# Fitting an antibody to a Hydrotalea sorting domain

A methionine on a beta strand marks this binding site, with leucines and an isoleucine nearby and charged residues farther out. The target is a T9SS type A sorting domain-containing protein from Hydrotalea, possibly just one domain of it.

Target sequence: MFPNPVRASLTIQLPDSIHLSNTFITITNLDGRRIITLHPNSLSPLISTTHWAAGMYLVTIYEGTKKIAVQQIIKYN

The binder is an antibody Fv with a heavy chain (HC) and a light chain (LC), each numbered sequentially.

Starting design: VH: QVQLVESGGGLVKPGGSLRLSCAASGFTFSLRSMTWIRQAPGQGLEWVSYISNESELIYYADSVKGRFTISRDNAKNSLFLQMNSLRVEDTAVYYCARLVSSGSFAVWGQGTTVTVSS VL: DIQMTQSPSSLSASVGDRVTITCRASQSIGSLLNWYQQKPGKAPKLLIYAASNLQSGVPSRFSGSGSGTDFTLTISSLQPEDFATYYCQQFNPRGRFTFGQGTRLEIK

Predicted complex (target, then binder):
Amino acid sequence: MFPNPVRASLTIQLPDSIHLSNTFITITNLDGRRIITLHPNSLSPLISTTHWAAGMYLVTIYEGTKKIAVQQIIKYN
Amino acid sequence: QVQLVESGGGLVKPGGSLRLSCAASGFTFSLRSMTWIRQAPGQGLEWVSYISNESELIYYADSVKGRFTISRDNAKNSLFLQMNSLRVEDTAVYYCARLVSSGSFAVWGQGTTVTVSS
Amino acid sequence: DIQMTQSPSSLSASVGDRVTITCRASQSIGSLLNWYQQKPGKAPKLLIYAASNLQSGVPSRFSGSGSGTDFTLTISSLQPEDFATYYCQQFNPRGRFTFGQGTRLEIK
């Protein structure tokens, strides 16, 4: 997932082998609040982060009920 | 009211082991990333370890990597630090702290003292 | 890793003085710098988060400023309860956290 830190946008690179129809991505802040739930329609979804508060975020990629990746992202202003 | 209470500190010889616990209350523990931070006598604050809310991401300071293990039990609202191969320089007060979105530590426990001495 | 350098390491001041403490990061950290106060025998207390935001319950005589690499904590009129050690702190994308070495503020 890049860039990290982000300022305006975040690109999430998904594995070529993923089943997109069964894939969703969650983004939560570290206070536990879910910011985004996204169902990607490509292997490289782009997310606008311009309106995110500066701080730490946790990005989790699911395929079905399985967590396949987790990464911490820092938003700068 | 949000509370963190550390326990398990004590006197141990170099090369020994000790397990610290942190009991959490007053918030949804399973939604929060947690940390251990230590302070040697007369010294500054040193971050030790981080664990995400469901233990997916775990990080250690270089000074403890390979010797310390952070873990959590969300059903028991508990955070742990297993400390192996202890050294005199590990002597410190150990705090658990809750991480918030600004990357800050708004809630700290009272600390538990670990003394490593021959 | 990002190194945090505080200046000065210690400072003597009188009640009523305006006090500034600086913190410099070895590379840009945006505005994600936090300040703590610690009194002997106590856990640290968060004062300022994200460079300039006052934590709930902290007196308005405390303020923070800066972005990039250079940050300042200011106490506009020093009170007896403000004699303590002050730490700055940042974090990086690899989940590592770094504190400054501390600034001890003593009564003159």

All structures and binding effects here come from evaluating computer models, not from measurements. Each round is compared with the current lead, the best design so far.

## The light chain loops

Q: What happens with LC Ile29 to Val and LC Phe91 to Ile?

A: The pair is predicted to bind better and becomes the current lead. Ile91 covers target Met56 and Ile74 as the phenylalanine did, while position 29 still just grazes target Tyr76. Elsewhere, HC Ser101 gives up hydrogen bonds to the target backbone and settles against target Asn29. A branched side chain may suit the hydrophobic patch, but neither substitution is tested alone.

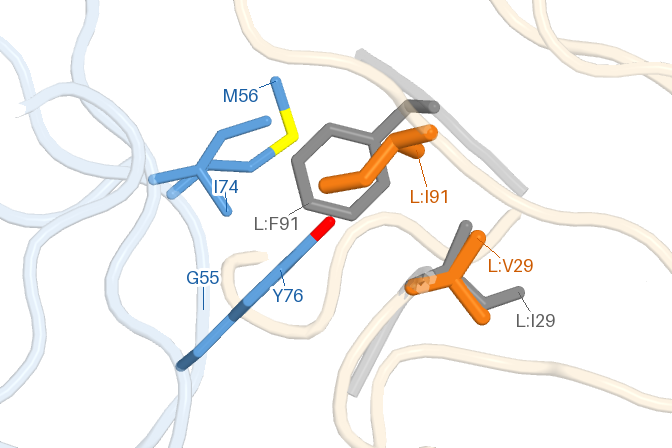
LC Phe91 to Ile and Ile29 to Val near target Met56, Ile74 and Tyr76, with old side chains gray, new ones orange and target residues blue. Each close-up shows one of several predicted models, with close polar atoms joined by dashes; the description keeps to bonds found in a majority of the models.

Q: How about HC Ser104 to Gly with LC Pro93 to Tyr?

A: Predicted binding is about the same, so the lead stays. Tyr93 keeps the proline's contacts with target Asn4 and Ile74 and adds Pro5, while position 104 has no steady contact either way. Touching more of the target does not automatically help.

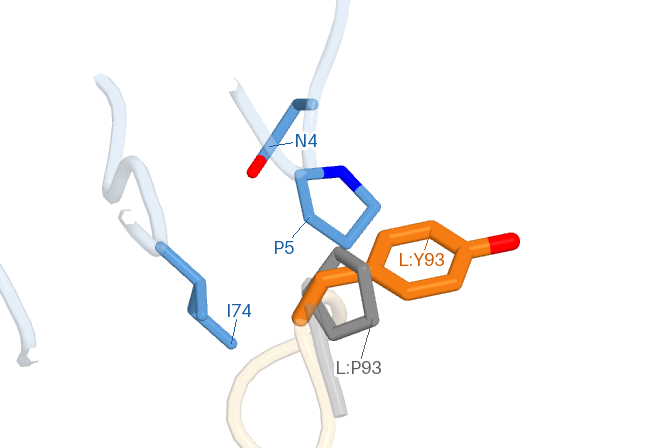
LC Pro93 to Tyr beside target Asn4, Pro5 and Ile74.

## CDR-H2 and the target strands

Q: What do HC Glu56 to Asp and HC Ile58 to Lys do?

A: They are predicted to strengthen binding, and both carry forward. Asp56 preserves the salt bridge to target Lys67 and the contact with Val70, and now also rests against the lysine. The shorter acid may fit more snugly. Position 58 makes no lasting contact before or after, though a contribution from it cannot be excluded.

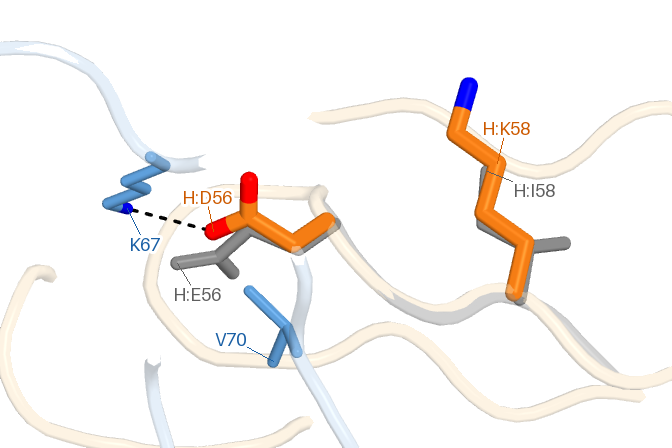
HC Glu56 to Asp and Ile58 to Lys, with target Lys67 and Val70.

Q: And HC Leu57 to Ile with HC Tyr59 to Leu?

A: The calculation sees little difference, and neither is kept. Isoleucine lies along target Val70, Gln71 and Gln72 just as its isomer did, and position 59 loses only a glancing touch on Gln72.

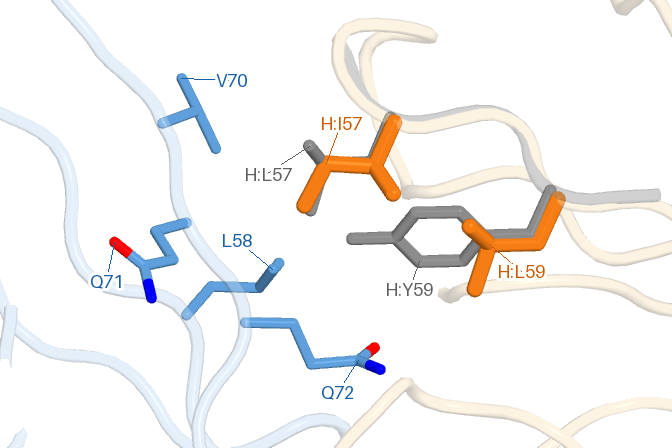
HC Leu57 to Ile and Tyr59 to Leu, with target Leu58, Val70, Gln71 and Gln72.

## Around the central methionine

Q: What comes of HC Glu54 to Gly plus LC Ile91 to Glu?

A: This variant is predicted to bind far more weakly and is dropped. It yields no reliable pose, so only the old contacts guide us. Glycine cannot replace Glu54's salt bridge to target Lys67, and Glu91 would put a charge against hydrophobic target Met56 and Ile74. Either could be costly.

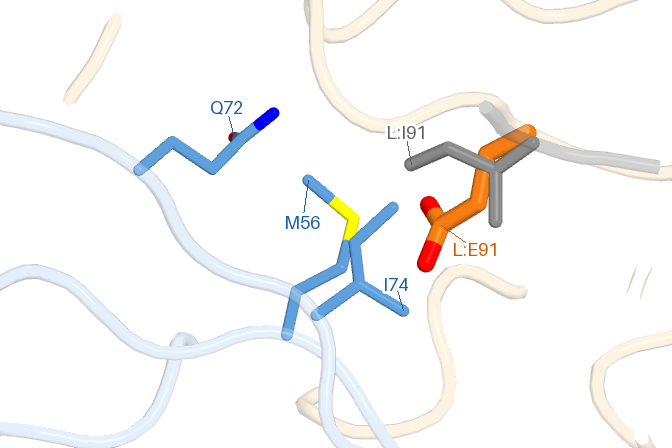
LC Ile91 to Glu, with target Met56, Gln72 and Ile74.

Q: What does HC Tyr50 to Trp do on its own?

A: It is predicted to bind more tightly and becomes the current lead. The tyrosine hydrogen-bonded to target Gln72, whereas tryptophan packs against target Leu30, Met56 and Gln72. Covering that largely hydrophobic surface with a broader ring appears to outweigh the lost bond. LC Pro93 also leaves target Ile74, and the backbones of LC Pro93 and Gly95 gain hydrogen bonds to target Asn4 and Gln72, respectively.

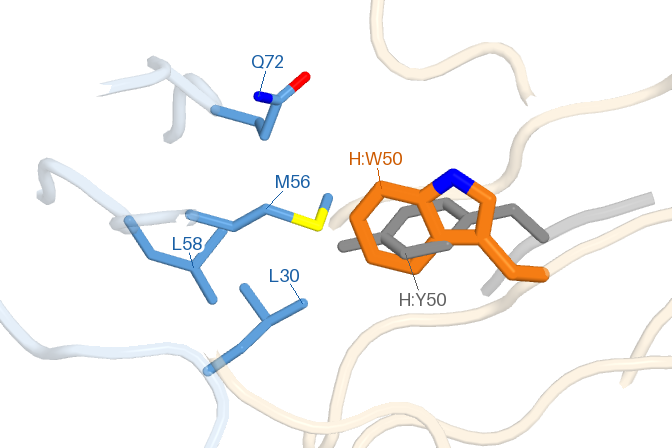
HC Tyr50 to Trp among target Leu30, Met56, Leu58 and Gln72.

## The target's Asn29 to Gly32 stretch

Q: How does HC Ser101 to Glu fare alongside LC Gly30 to Tyr?

A: The calculation strongly disfavors the pair, leaving the lead unchanged. Ser101 hydrogen-bonded to target Asp31. Glutamate finds new partners in target Asn29 and Tyr57, but brings its negative charge close to that aspartate, making repulsion a plausible cause. Tyr30 could also be responsible: it reaches target Pro5 and Tyr76, while LC Leu32 loses contact with target Gly55 and Tyr76.

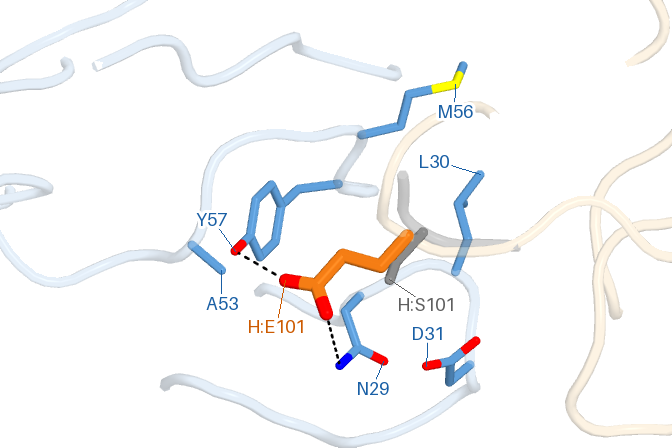
HC Ser101 to Glu, with target Asn29, Leu30, Asp31, Met56 and Tyr57.

Q: What about HC Ser33 to Ile and HC Ser52 to Pro?

A: Together they are predicted to weaken binding greatly and are set aside. Ile33 adds target Leu58 to the serine's contact with Leu30, and position 52 still only brushes Leu58. However, HC Asp56 loses its hold on target Lys67 and Val70, salt bridge included. Proline's rigid backbone or isoleucine's bulk may be shifting CDR-H2.

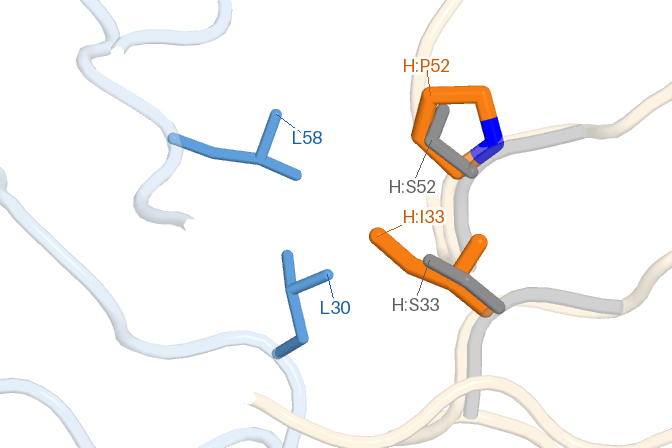
HC Ser33 to Ile and Ser52 to Pro near target Leu30 and Leu58.

Q: What if HC Ser101 to Glu is paired with HC Leu57 to Lys?

A: The result is predicted to bind much worse and is not kept. No trustworthy pose emerges. Lysine adds a charge where leucine lay along target Val70, Gln71 and Gln72, and glutamate again replaces the serine beside target Asp31. Both Glu101 variants fare poorly, which casts suspicion on it without isolating it.

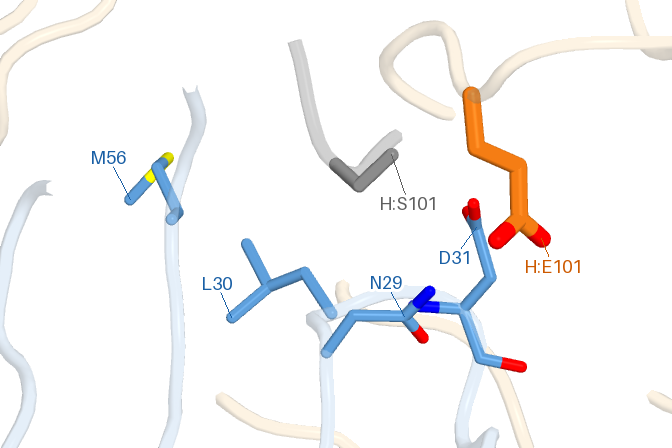
HC Ser101 to Glu laid onto the earlier design's pose, with target Asn29, Leu30, Asp31 and Met56.

## The surface near target Ile74 and Tyr76

Q: What is the effect of LC Asn92 to Phe?

A: This single substitution is predicted to bind worse, so asparagine stays. It only skimmed target Ile74, and phenylalanine merely skims Ile74 and Gln72. The ring finds no real packing, but the contacts do not explain the decline.

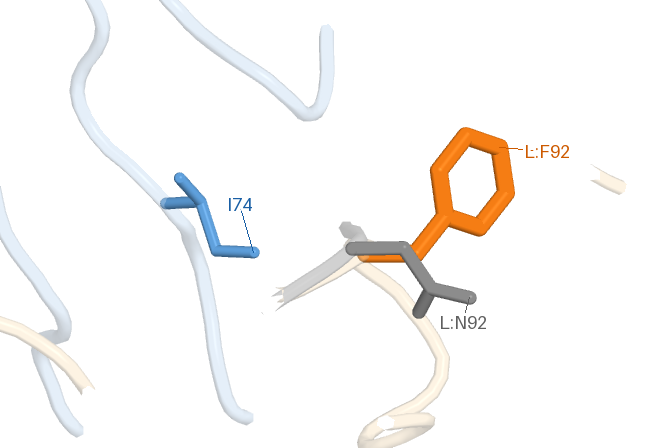
LC Asn92 to Phe near target Ile74.

Q: How do HC Gly103 to Leu and LC Leu32 to Arg turn out?

A: They are heavily disfavored by the calculation and discarded. With no dependable pose, the reasons are guesses. Leu32 sat against target Ala54, Gly55 and Tyr76, an uncharged surface that may not suit arginine. Gly103 lay at the edge of target Met56, where a leucine might lack room.

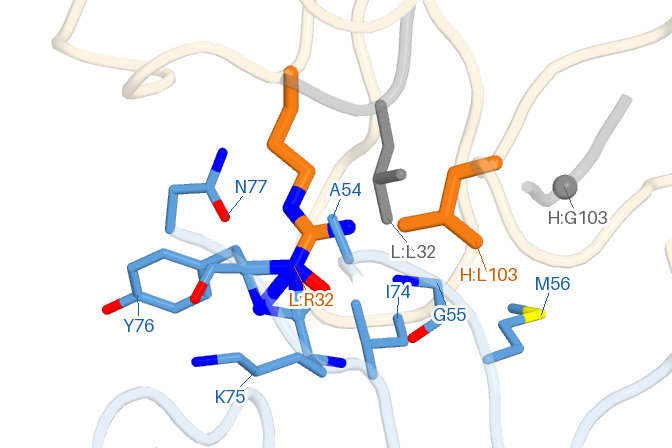
LC Leu32 to Arg and HC Gly103 to Leu, with target Ala54, Gly55, Met56 and Tyr76.

Q: And HC Ser102 to Val with LC Leu32 to Tyr?

A: The design is predicted to bind far worse, and the lead holds. Tyr32 hydrogen-bonds to the backbone of target Gly55 and Lys75 and packs on Gly55 and Ile74, but gives up leucine's packing on Ala54 and Tyr76. Position 102 remains marginal, near target Ala54 and Gly55. Leucine may fit better than either larger, more polar replacement, though each came with another substitution.

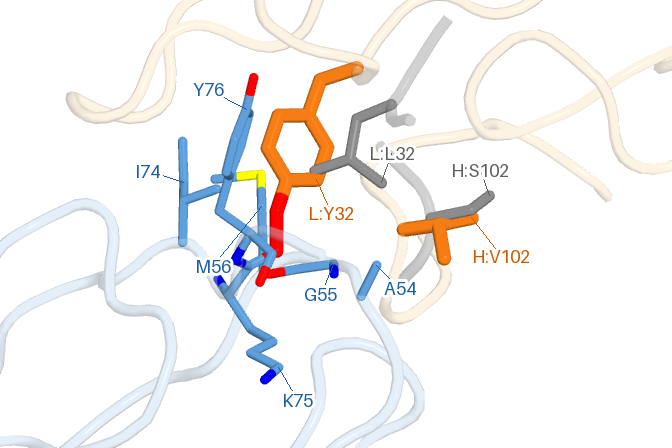
LC Leu32 to Tyr and HC Ser102 to Val, with target Ala54, Gly55, Ile74, Lys75 and Tyr76.

## The charged residues and their neighbors

Q: What follows from HC Glu54 to Gln and HC Asp56 to Phe?

A: They are predicted to weaken binding and are left behind. Both acids formed salt bridges with target Lys67. Gln54 hardly reaches it, and Phe56 retains the packing on Lys67 and Val70 without the charge. Losing the electrostatic pairing is the likely cost.

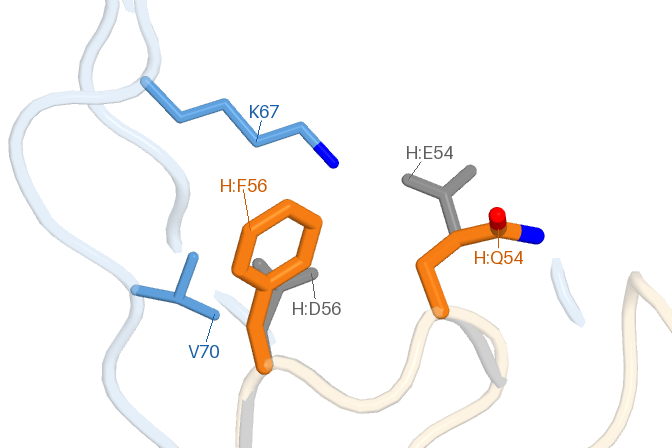
HC Glu54 to Gln and Asp56 to Phe beside target Lys67 and Val70.

Q: What about HC Leu31 to Met and LC Ser31 to Asp?

A: Predicted binding is essentially unchanged, so the lead stands. Both original residues only fringed the target. Met31 now leans on target Gly32 and the new aspartate hydrogen-bonds to target Asn77, but these peripheral contacts seem to bring no net benefit.

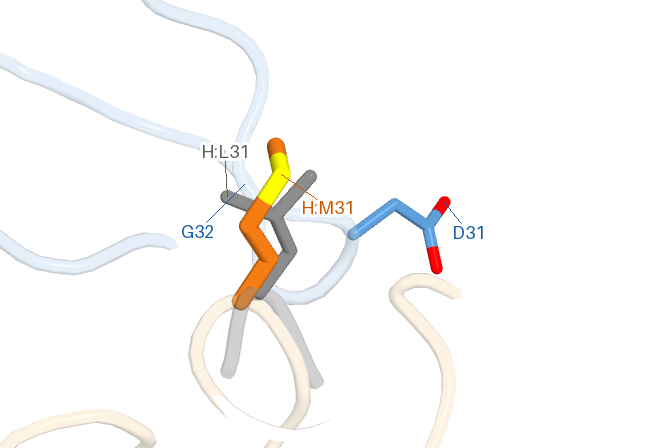
HC Leu31 to Met near target Asp31 and Gly32.

Q: How do HC Arg32 to Met and LC Val29 to Trp fare?

A: The pair is predicted to bind more weakly and is not adopted. Arg32 offered target Asp31 a salt bridge and a hydrogen bond to its backbone, while methionine keeps only the packing. Trp29 trades a faint touch on target Tyr76 for contact with Pro5. The lost polar interactions are a reasonable explanation, though tryptophan's bulk may also matter.

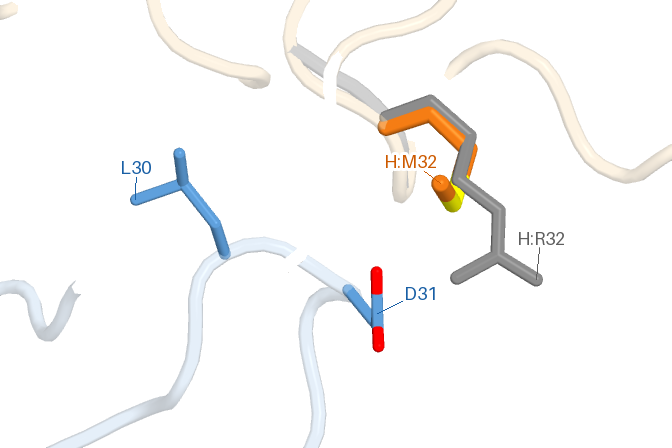
HC Arg32 to Met beside target Leu30 and Asp31.

## What this target wants

The best design is the lead from round 6, predicted to bind far better than the start, with a confidently modelled interface. It carries HC Tyr50 to Trp, Glu56 to Asp and Ile58 to Lys, plus LC Ile29 to Val and Phe91 to Ile.

Final design: VH: QVQLVESGGGLVKPGGSLRLSCAASGFTFSLRSMTWIRQAPGQGLEWVSWISNESDLKYYADSVKGRFTISRDNAKNSLFLQMNSLRVEDTAVYYCARLVSSGSFAVWGQGTTVTVSS VL: DIQMTQSPSSLSASVGDRVTITCRASQSVGSLLNWYQQKPGKAPKLLIYAASNLQSGVPSRFSGSGSGTDFTLTISSLQPEDFATYYCQQINPRGRFTFGQGTRLEIK

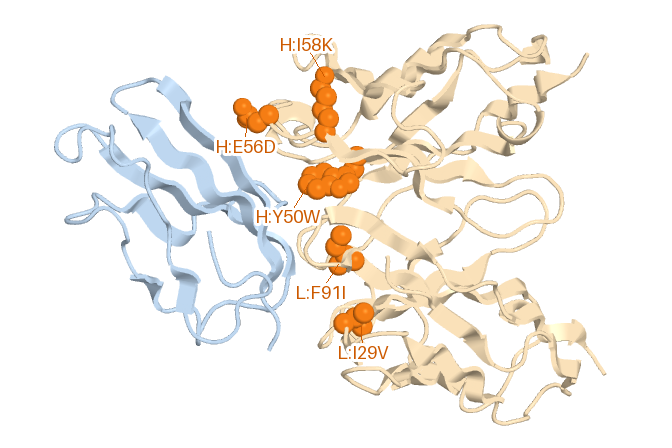
The final complex, with the target pale blue, the binder pale orange and side chains that differ from the start as orange spheres.

The predictions favor hydrophobic cover for target Met56 and its neighbors Leu30 and Ile74, supplied by HC Trp50 and Leu99 and LC Ile91 and Phe97. Trp50 has the clearest support because it was tested alone. Aliphatic side chains suit the flanks: leucine or isoleucine at HC 57 along target Val70 to Gln72, and LC Leu32 against target Ala54, Gly55 and Tyr76.

The models also favor complementary partners for the target's charges: acids at HC 54 and 56 for Lys67, and HC Arg32 with a small, neutral hydrogen-bonding residue at HC 101 for Asp31.

With the caveat that most evidence comes from paired substitutions, the calculations argue against charges at the packing positions, an acid beside target Asp31, removing the salt bridges, and combining HC Ile33 with Pro52. They also disfavor phenylalanine at LC 92, and extra contacts at the rim bring no clear predicted gain.